Engineer: The target is a HotDog ACOT-type domain-containing protein from Olsenella, possibly just one domain of it.

Target sequence: MLLSRNVAGPHASREAPRPVQPLVTHRFVATGELNHHGTLFGTVMAQWFVEAAFLCAVDTVGDSDSVVFVRLHDMDFVTPVHLGETLRFEAVPLVAGTTSLTVHARARVGERPVTRGFVTFVHVDGQGRPLPHGLRLEPSSDEERSLVREVQSYLGA

Starting design, a 65-residue minibinder: MEILFSAEYLPDNSVALKVKVDGKVIAEETLPNKKKSTDGGEINPQVIEVQKAFLADVDKKHGIL

Folding the sequences together gives this model.
């Protein structure tokens, strides 16, 4: 999924929108990550999912010291994952409030969907207080608008 | 079968955790949490450990994760 956004941070250029590419992370499933049924522990999958979304938030805000986790919105466990499979996580910034940033993430093995969901982070100052990030994100495709509508049910619309 | 997991920091800094199956809540817990880390830039290790403990208990009881 490709998202095109006009992203403006504090002191950042206000140039024309550019396509937003997903931030990609890969995880290889080894024996230490398996439950007694021989599939990836849901706990490990949730950990990897939140970590993939976090990296996207850091990349978007530009400062890893100023991003804190707030909410994981209904992460989906679609299919089990087995020994020797590689998960490909894709994450994109989706919705920006004043201090918040909500990331859409999903993972697959090959073409098989494994998990998807939304994670909200907050930009904070050195005291841990919410701080405006100055970003604006606008949807540019029907898929993107559909994702925004979906996540709004979680964000209190 | 749709299995959904959610986790949220509440205003009092506690963590609300939930697993739903086909729209029905099958596990739900609100746990106290330490003060937010001042380290910034890292996922708070307590958040990850709380989520892992909760999901491990759900899997032990229901065998769905």
């Amino acid at each position: 999924m490709l998202l095109s956004r006009n992203v403006a941070g504090p002191h950042a250029s206000r140039e024309a929108p550019r396509p937003v590419q997903p931030l990609v992370t890969h995880r290889f499933v080894a024996t230490g990550e398996l439950n007694h049924h021989g599939t990836l522990f849901g706990t490990v999958m949730a950990q990897w999912f939140v970590e993939a979304a976090f990296l996207c938030a850091v990349d978007t805000v530009g400062d890893s010291d100023s991003v804190v986790f707030v909410r994981l919105h209904d992460m989906d466990f679609v299919t089990p994952v087995h020994l020797g499979e590689t998960l490909r996580f894709e994450a994109v910034p989706l919705v920006a409030g004043t201090t918040s940033l909500t990331v859409h993430a999903r993972a697959r093995v090959g073409e098989r969907p494994v998990t998807r969901g939304f994670v909200t982070f907050v930009h904070v100052d050195g005291q841990g207080r919410p701080l405006p990030h100055g970003l604006r994100l606008e949807p540019s495709s029907d898929e993107e608008r559909s994702l925004v509508r979906e996540v709004q049910s979680y964000l209190g619309a | 079968m749709e299995i959904l997991f959610s986790a949220e920091y509440l205003p009092d800094n506690s963590v609300a955790l939930k697993v739903k199956v086909d729209g029905k809540v099958i596990a739900e817990e609100t746990l106290p949490n330490k003060k937010k880390s001042t380290d910034g830039g890292e996922i708070n290790p307590q958040v990850i450990e709380v989520q892992k403990a909760f999901l491990a208990d759900v899997d032990k009881k229901h065998g769905i994760l």

How does it sit?

Analyst: Structures and binding outcomes here are all computed, not measured. The binder's first strand pairs with a target strand, with I3, F5, A7 and Y9 making backbone hydrogen bonds along target V70 to F77. The binder's helix rests against target T43, Q47, V50, F54 and F69.

Engineer: Binder Q51, in the helix, only grazes target V50 and F69. What does Q51M do?

Analyst: It is predicted to boost binding. Methionine packs on target A46, and its flexible, nonpolar chain probably suits this greasy patch better than an amide. This variant becomes the incumbent.

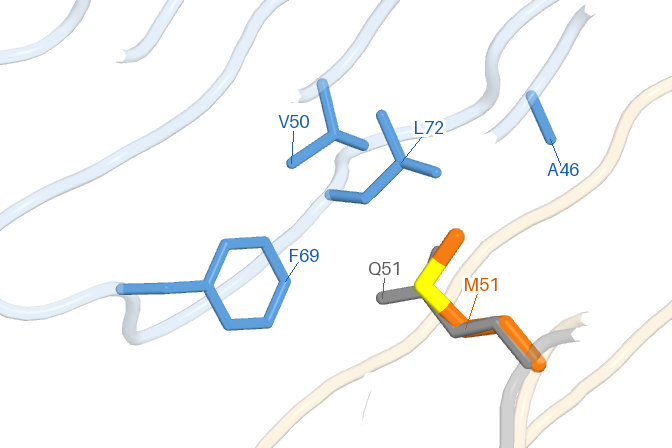
Q51M near target A46, V50, F69 and L72, with the old side chain gray, the new one orange and target residues blue. These views use one predicted model apiece and draw its polar contacts as dashes; only those that persist from model to model count as bonds in the text.

Engineer: What about F5L+D39N+D59Y? Binder F5 packs on target A46, L72 and F77, while D39 in a loop and D59 in the helix have no lasting contact.

Analyst: Together they are predicted to boost binding, and all three carry forward. L5 keeps L72 and F77 and bonds to the backbone of target D74 and M75. Y59 brushes target G42 and F77, and N39 stays free. This variant alone cannot apportion the credit.

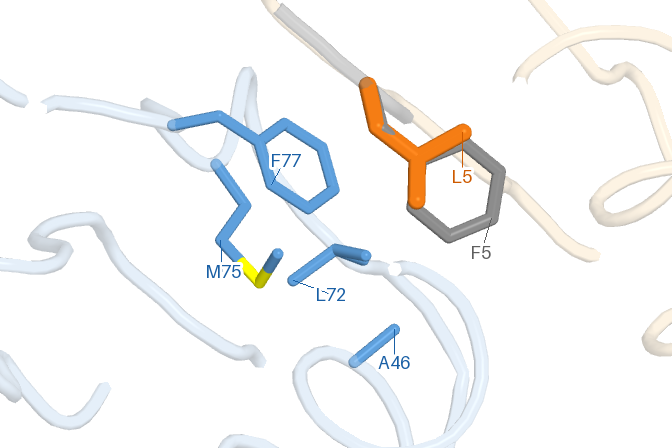
F5L among target A46, L72, M75 and F77.

Engineer: Binder S37 is in a loop, with no stable hold on the target. And S37T?

Analyst: That is predicted to diminish binding. Threonine finds no partner either, and the contacts don't explain the loss.

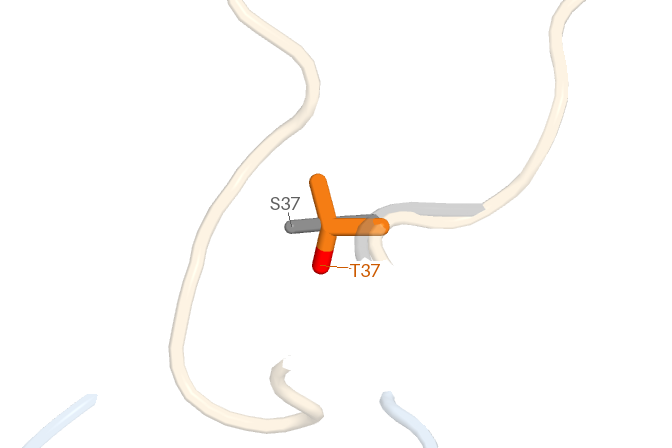
S37T, with no target residue close enough to draw.

Engineer: Take K20L+E42L+L55Y. Binder K20, on the second strand, forms a salt bridge with target D74. In the helix, E42 skims target Q47, and L55 packs on target G42 and F77.

Analyst: The combination is predicted to diminish binding sharply, and no reliable bound arrangement emerges. Losing the salt bridge or crowding position 55 could contribute, but the effects can't be separated.

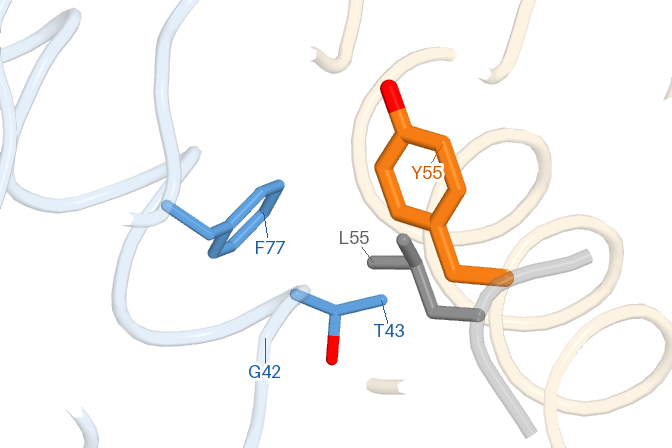
L55Y overlaid on the incumbent's pose, near target G42, T43 and F77.

Engineer: Suppose L55R alone replaces that leucine against target G42 and F77.

Analyst: This too is predicted to diminish binding severely, leaving the binder's placement uncertain. A long, charged side chain seems ill suited to a spot against a glycine and an aromatic ring.

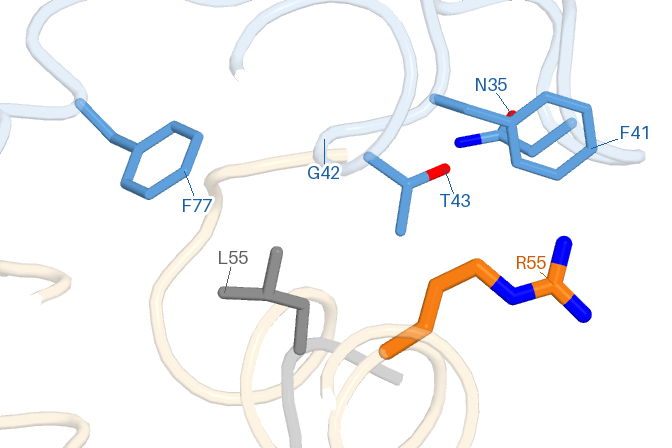
L55R near target N35, F41, G42, T43 and F77.

Engineer: How does K20R fare, given the lysine's salt bridge with target D74?

Analyst: Arginine is predicted to diminish binding. It makes the same bridge, so the contacts offer no clear reason, and keeping the charge is evidently not enough.

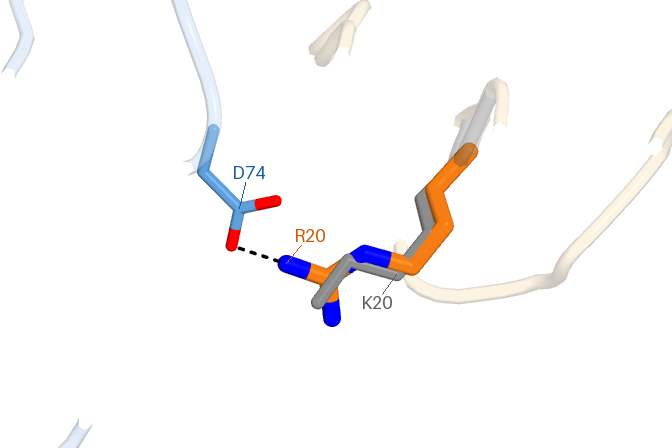
K20R beside target D74.

Engineer: The binder's terminal residue, L65, packs on target H37. What happens with L65G?

Analyst: The change is predicted to diminish binding. Glycine makes a backbone hydrogen bond with target G42, which probably cannot repay the lost leucine packing.

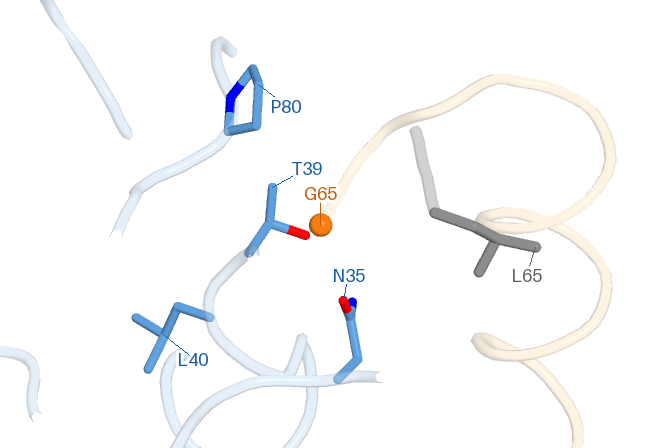
L65G near target N35, T39, L40 and P80, with the old binder overlaid on the new pose.

Engineer: And L65V, replacing that same contact with target H37?

Analyst: Valine is also predicted to diminish binding. It packs on target F77 instead, and binder Y59 picks up H37. Being nonpolar seems insufficient here, and leucine's longer reach may matter.

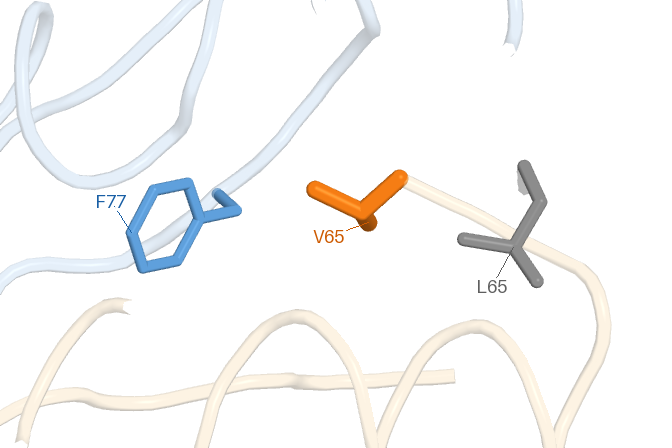
L65V beside target F77, with the old binder overlaid on the new pose.

Engineer: In the incumbent's pose, binder M51 makes only light contact with target T43. What of M51G?

Analyst: It is predicted to diminish binding greatly. Glycine holds no contact, and binder Y9 loses its packing on target V70. Methionine, preferred over both glutamine and glycine, probably fills useful space, and glycine may also loosen the helix.

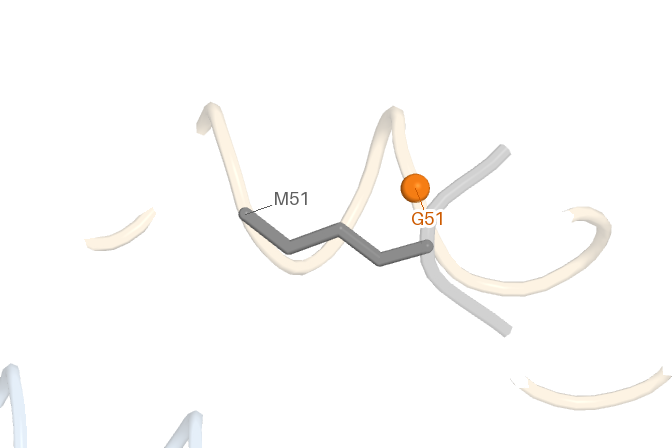
M51G, with the old binder overlaid on the new pose and no target residue close enough to draw.

Engineer: Consider G40I+I64S+L65D. Binder G40, at the helix's start, shares a backbone hydrogen bond with target F69. Near the tail, I64 has no persistent contact and L65 rests on target H37.

Analyst: These are predicted to diminish binding markedly. I40 packs on target F54, D65 and V68, while binder S64 and D65 engage nothing. Losing L65 fits the earlier results, though any of the three could contribute.

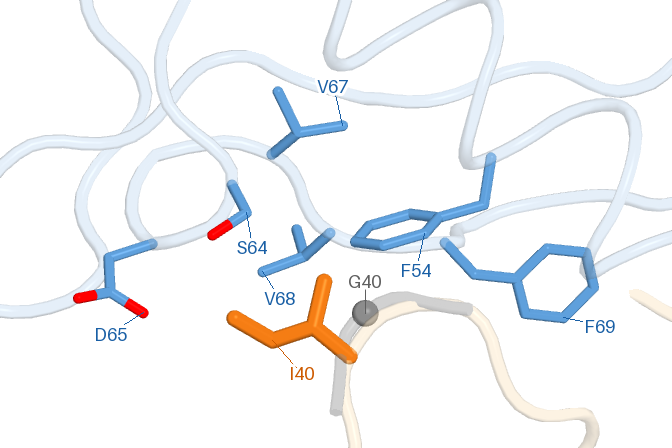
G40I among target F54, S64, D65, V67, V68 and F69.

Engineer: Binder A7, in the first strand, bonds to the backbone of target L72. What does A7G do?

Analyst: This small substitution is predicted to diminish binding a great deal. The hydrogen bond survives, so the cause may be glycine's flexibility destabilizing the paired strand.

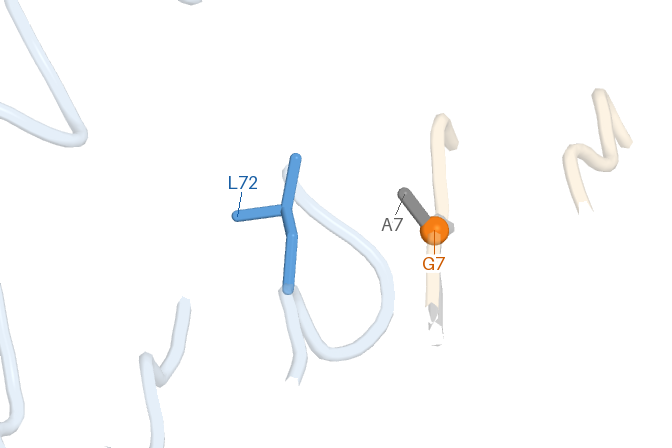
A7G beside target L72.

Engineer: Back at binder L55, against target G42 and F77, what about L55E?

Analyst: Glutamate is predicted to diminish binding heavily. It packs on target F41 and G42 and hydrogen-bonds to G42 and T43, but loses F77. Those bonds probably fail to cover the cost of stripping water from a charge.

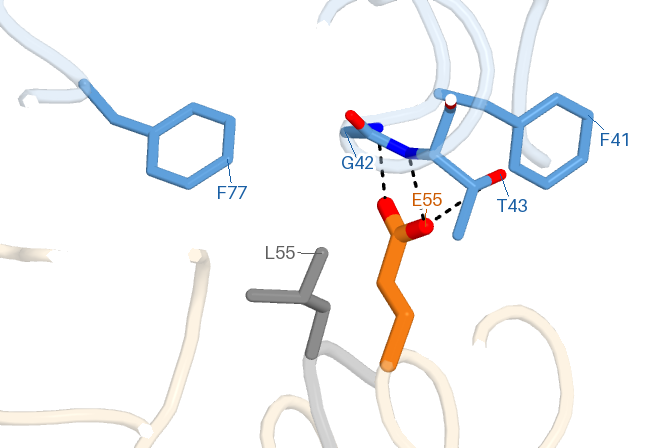
L55E near target F41, G42, T43 and F77.

Engineer: Binder I3 packs on target F77 and bonds to its backbone. How does I3W compare?

Analyst: It is predicted to diminish binding. Tryptophan retains both interactions, so the contacts leave this unexplained. The branched isoleucine may simply suit the strand better.

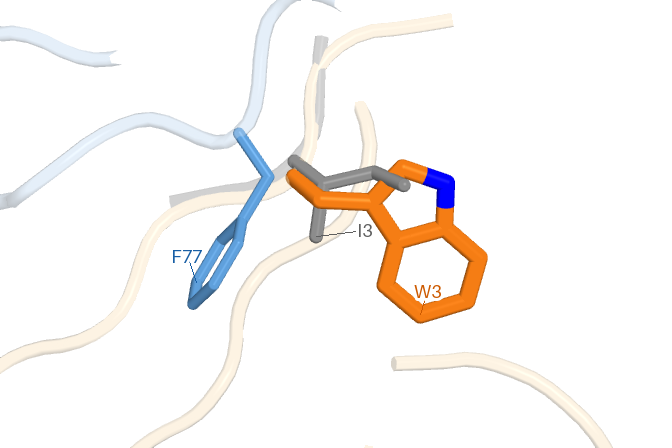
I3W beside target F77.

Engineer: Binder G41, early in the helix, hydrogen-bonds through its backbone to target Q47. And G41L?

Analyst: Leucine there is predicted to diminish binding substantially. It packs on target E51, the binder shifts, and binder Y9 loses its packing on target V70. There may be no room for a bulky side chain in the incumbent's arrangement.

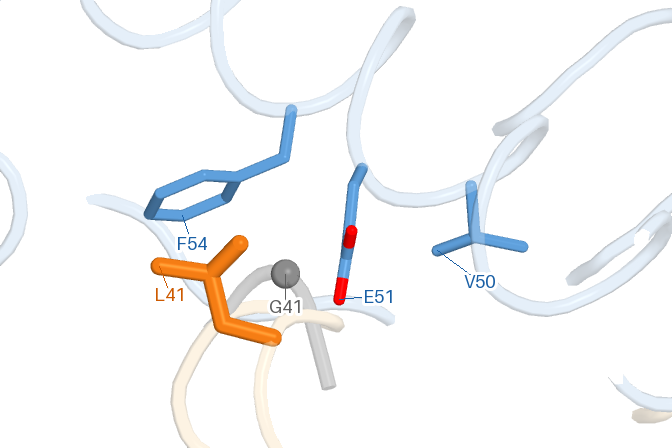
G41L near target V50, E51 and F54.

Engineer: What about S6Y+I48A+L55D? Binder S6, in the first strand, just reaches target L72 and D74. I48 packs on target T43, and L55 on G42 and F77.

Analyst: The set is predicted to diminish binding drastically, with no dependable pose. Another charge at position 55 is a plausible cause, but the other two substitutions aren't cleared.

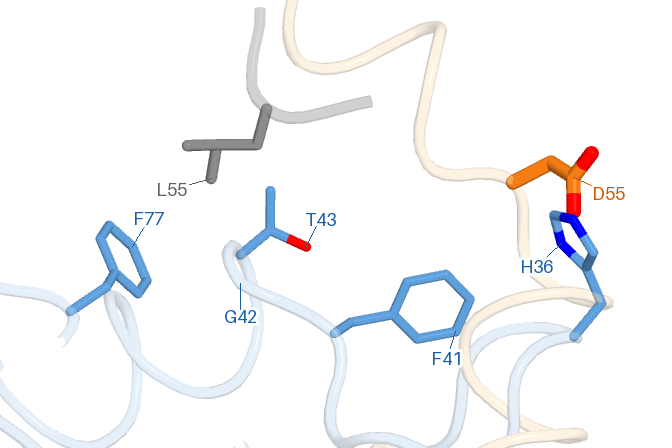
L55D overlaid on the incumbent's pose, near target H36, F41, G42, T43 and F77.

Engineer: L5F restores the starting residue. Binder L5 packs on target L72 and F77 and pairs with the backbone of D74 and M75.

Analyst: The reversal is predicted to diminish binding. Phenylalanine has the same partners, so leucine may just fit the space better. This isolates position 5 and suggests that F5L contributed to the earlier gain.

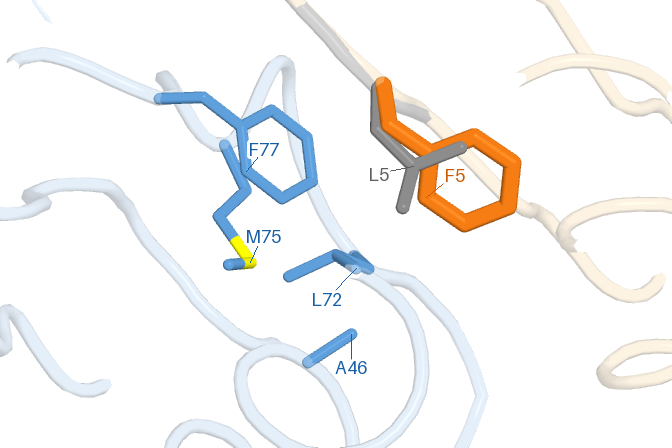
L5F among target A46, L72, M75 and F77.

Engineer: Binder P45 lies in the helix without a steady target contact. What does P45A do?

Analyst: It is predicted to boost binding and becomes the incumbent. Alanine has no steady contact either, but binder T38 now packs on target G128, N39 hydrogen-bonds to target D65, and N44 packs on target V68. Alanine restores the backbone hydrogen-bond donor that proline lacks, perhaps letting this end of the helix settle against the target.

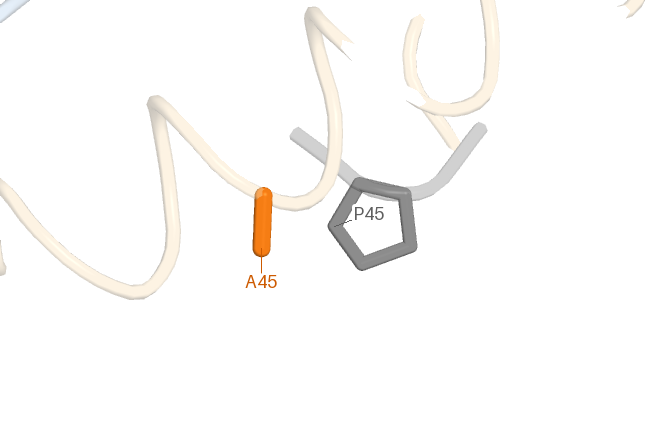
P45A, with the old binder overlaid on the new pose and no target residue close enough to draw.

Engineer: Which design comes out best?

Analyst: The one carrying F5L+D39N+P45A+Q51M+D59Y, which has a confidently modelled interface and is predicted to bind far better than the start.

Its sequence: MEILLSAEYLPDNSVALKVKVDGKVIAEETLPNKKKSTNGGEINAQVIEVMKAFLADVYKKHGIL

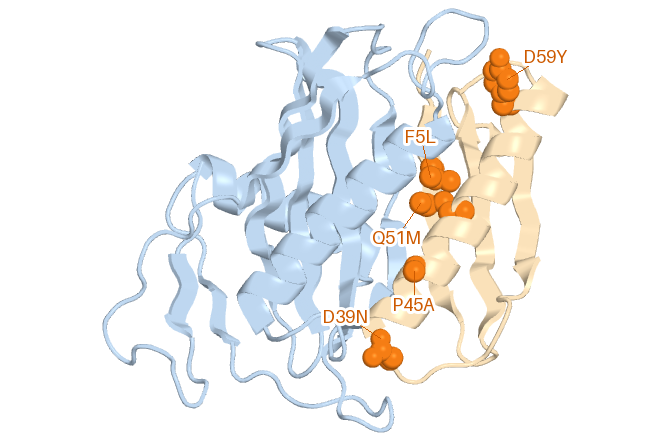
The final complex, with the target pale blue, the binder pale orange and side chains that differ from the start as orange spheres.

Engineer: So what does this target want from a binder?

Analyst: The predictions favor a strand paired along target V70 to F77, with moderately sized nonpolar side chains. That means binder I3 and L5 against target F77, rather than aromatics, and alanine rather than glycine at 7. Binder Y9 covers target V68 and F69, and lysine is preferred to arginine at 20, opposite target D74.

In the helix, they favor glycine at 41, alanine over proline at 45, methionine at 51 against target A46 and V50, and leucine at 55, which ends up on target T43. Binder Y59 reaches target N35, H36 and F41, though its own contribution is never isolated. The tail does best with leucine at 65, finally lying on target G42 and F77.

They argue against charge at 55, bulk at 41, glycine at 7 or 51, and a shorter side chain at 65. Added contacts alone are a poor guide, since several variants gain them and are still predicted to bind less well.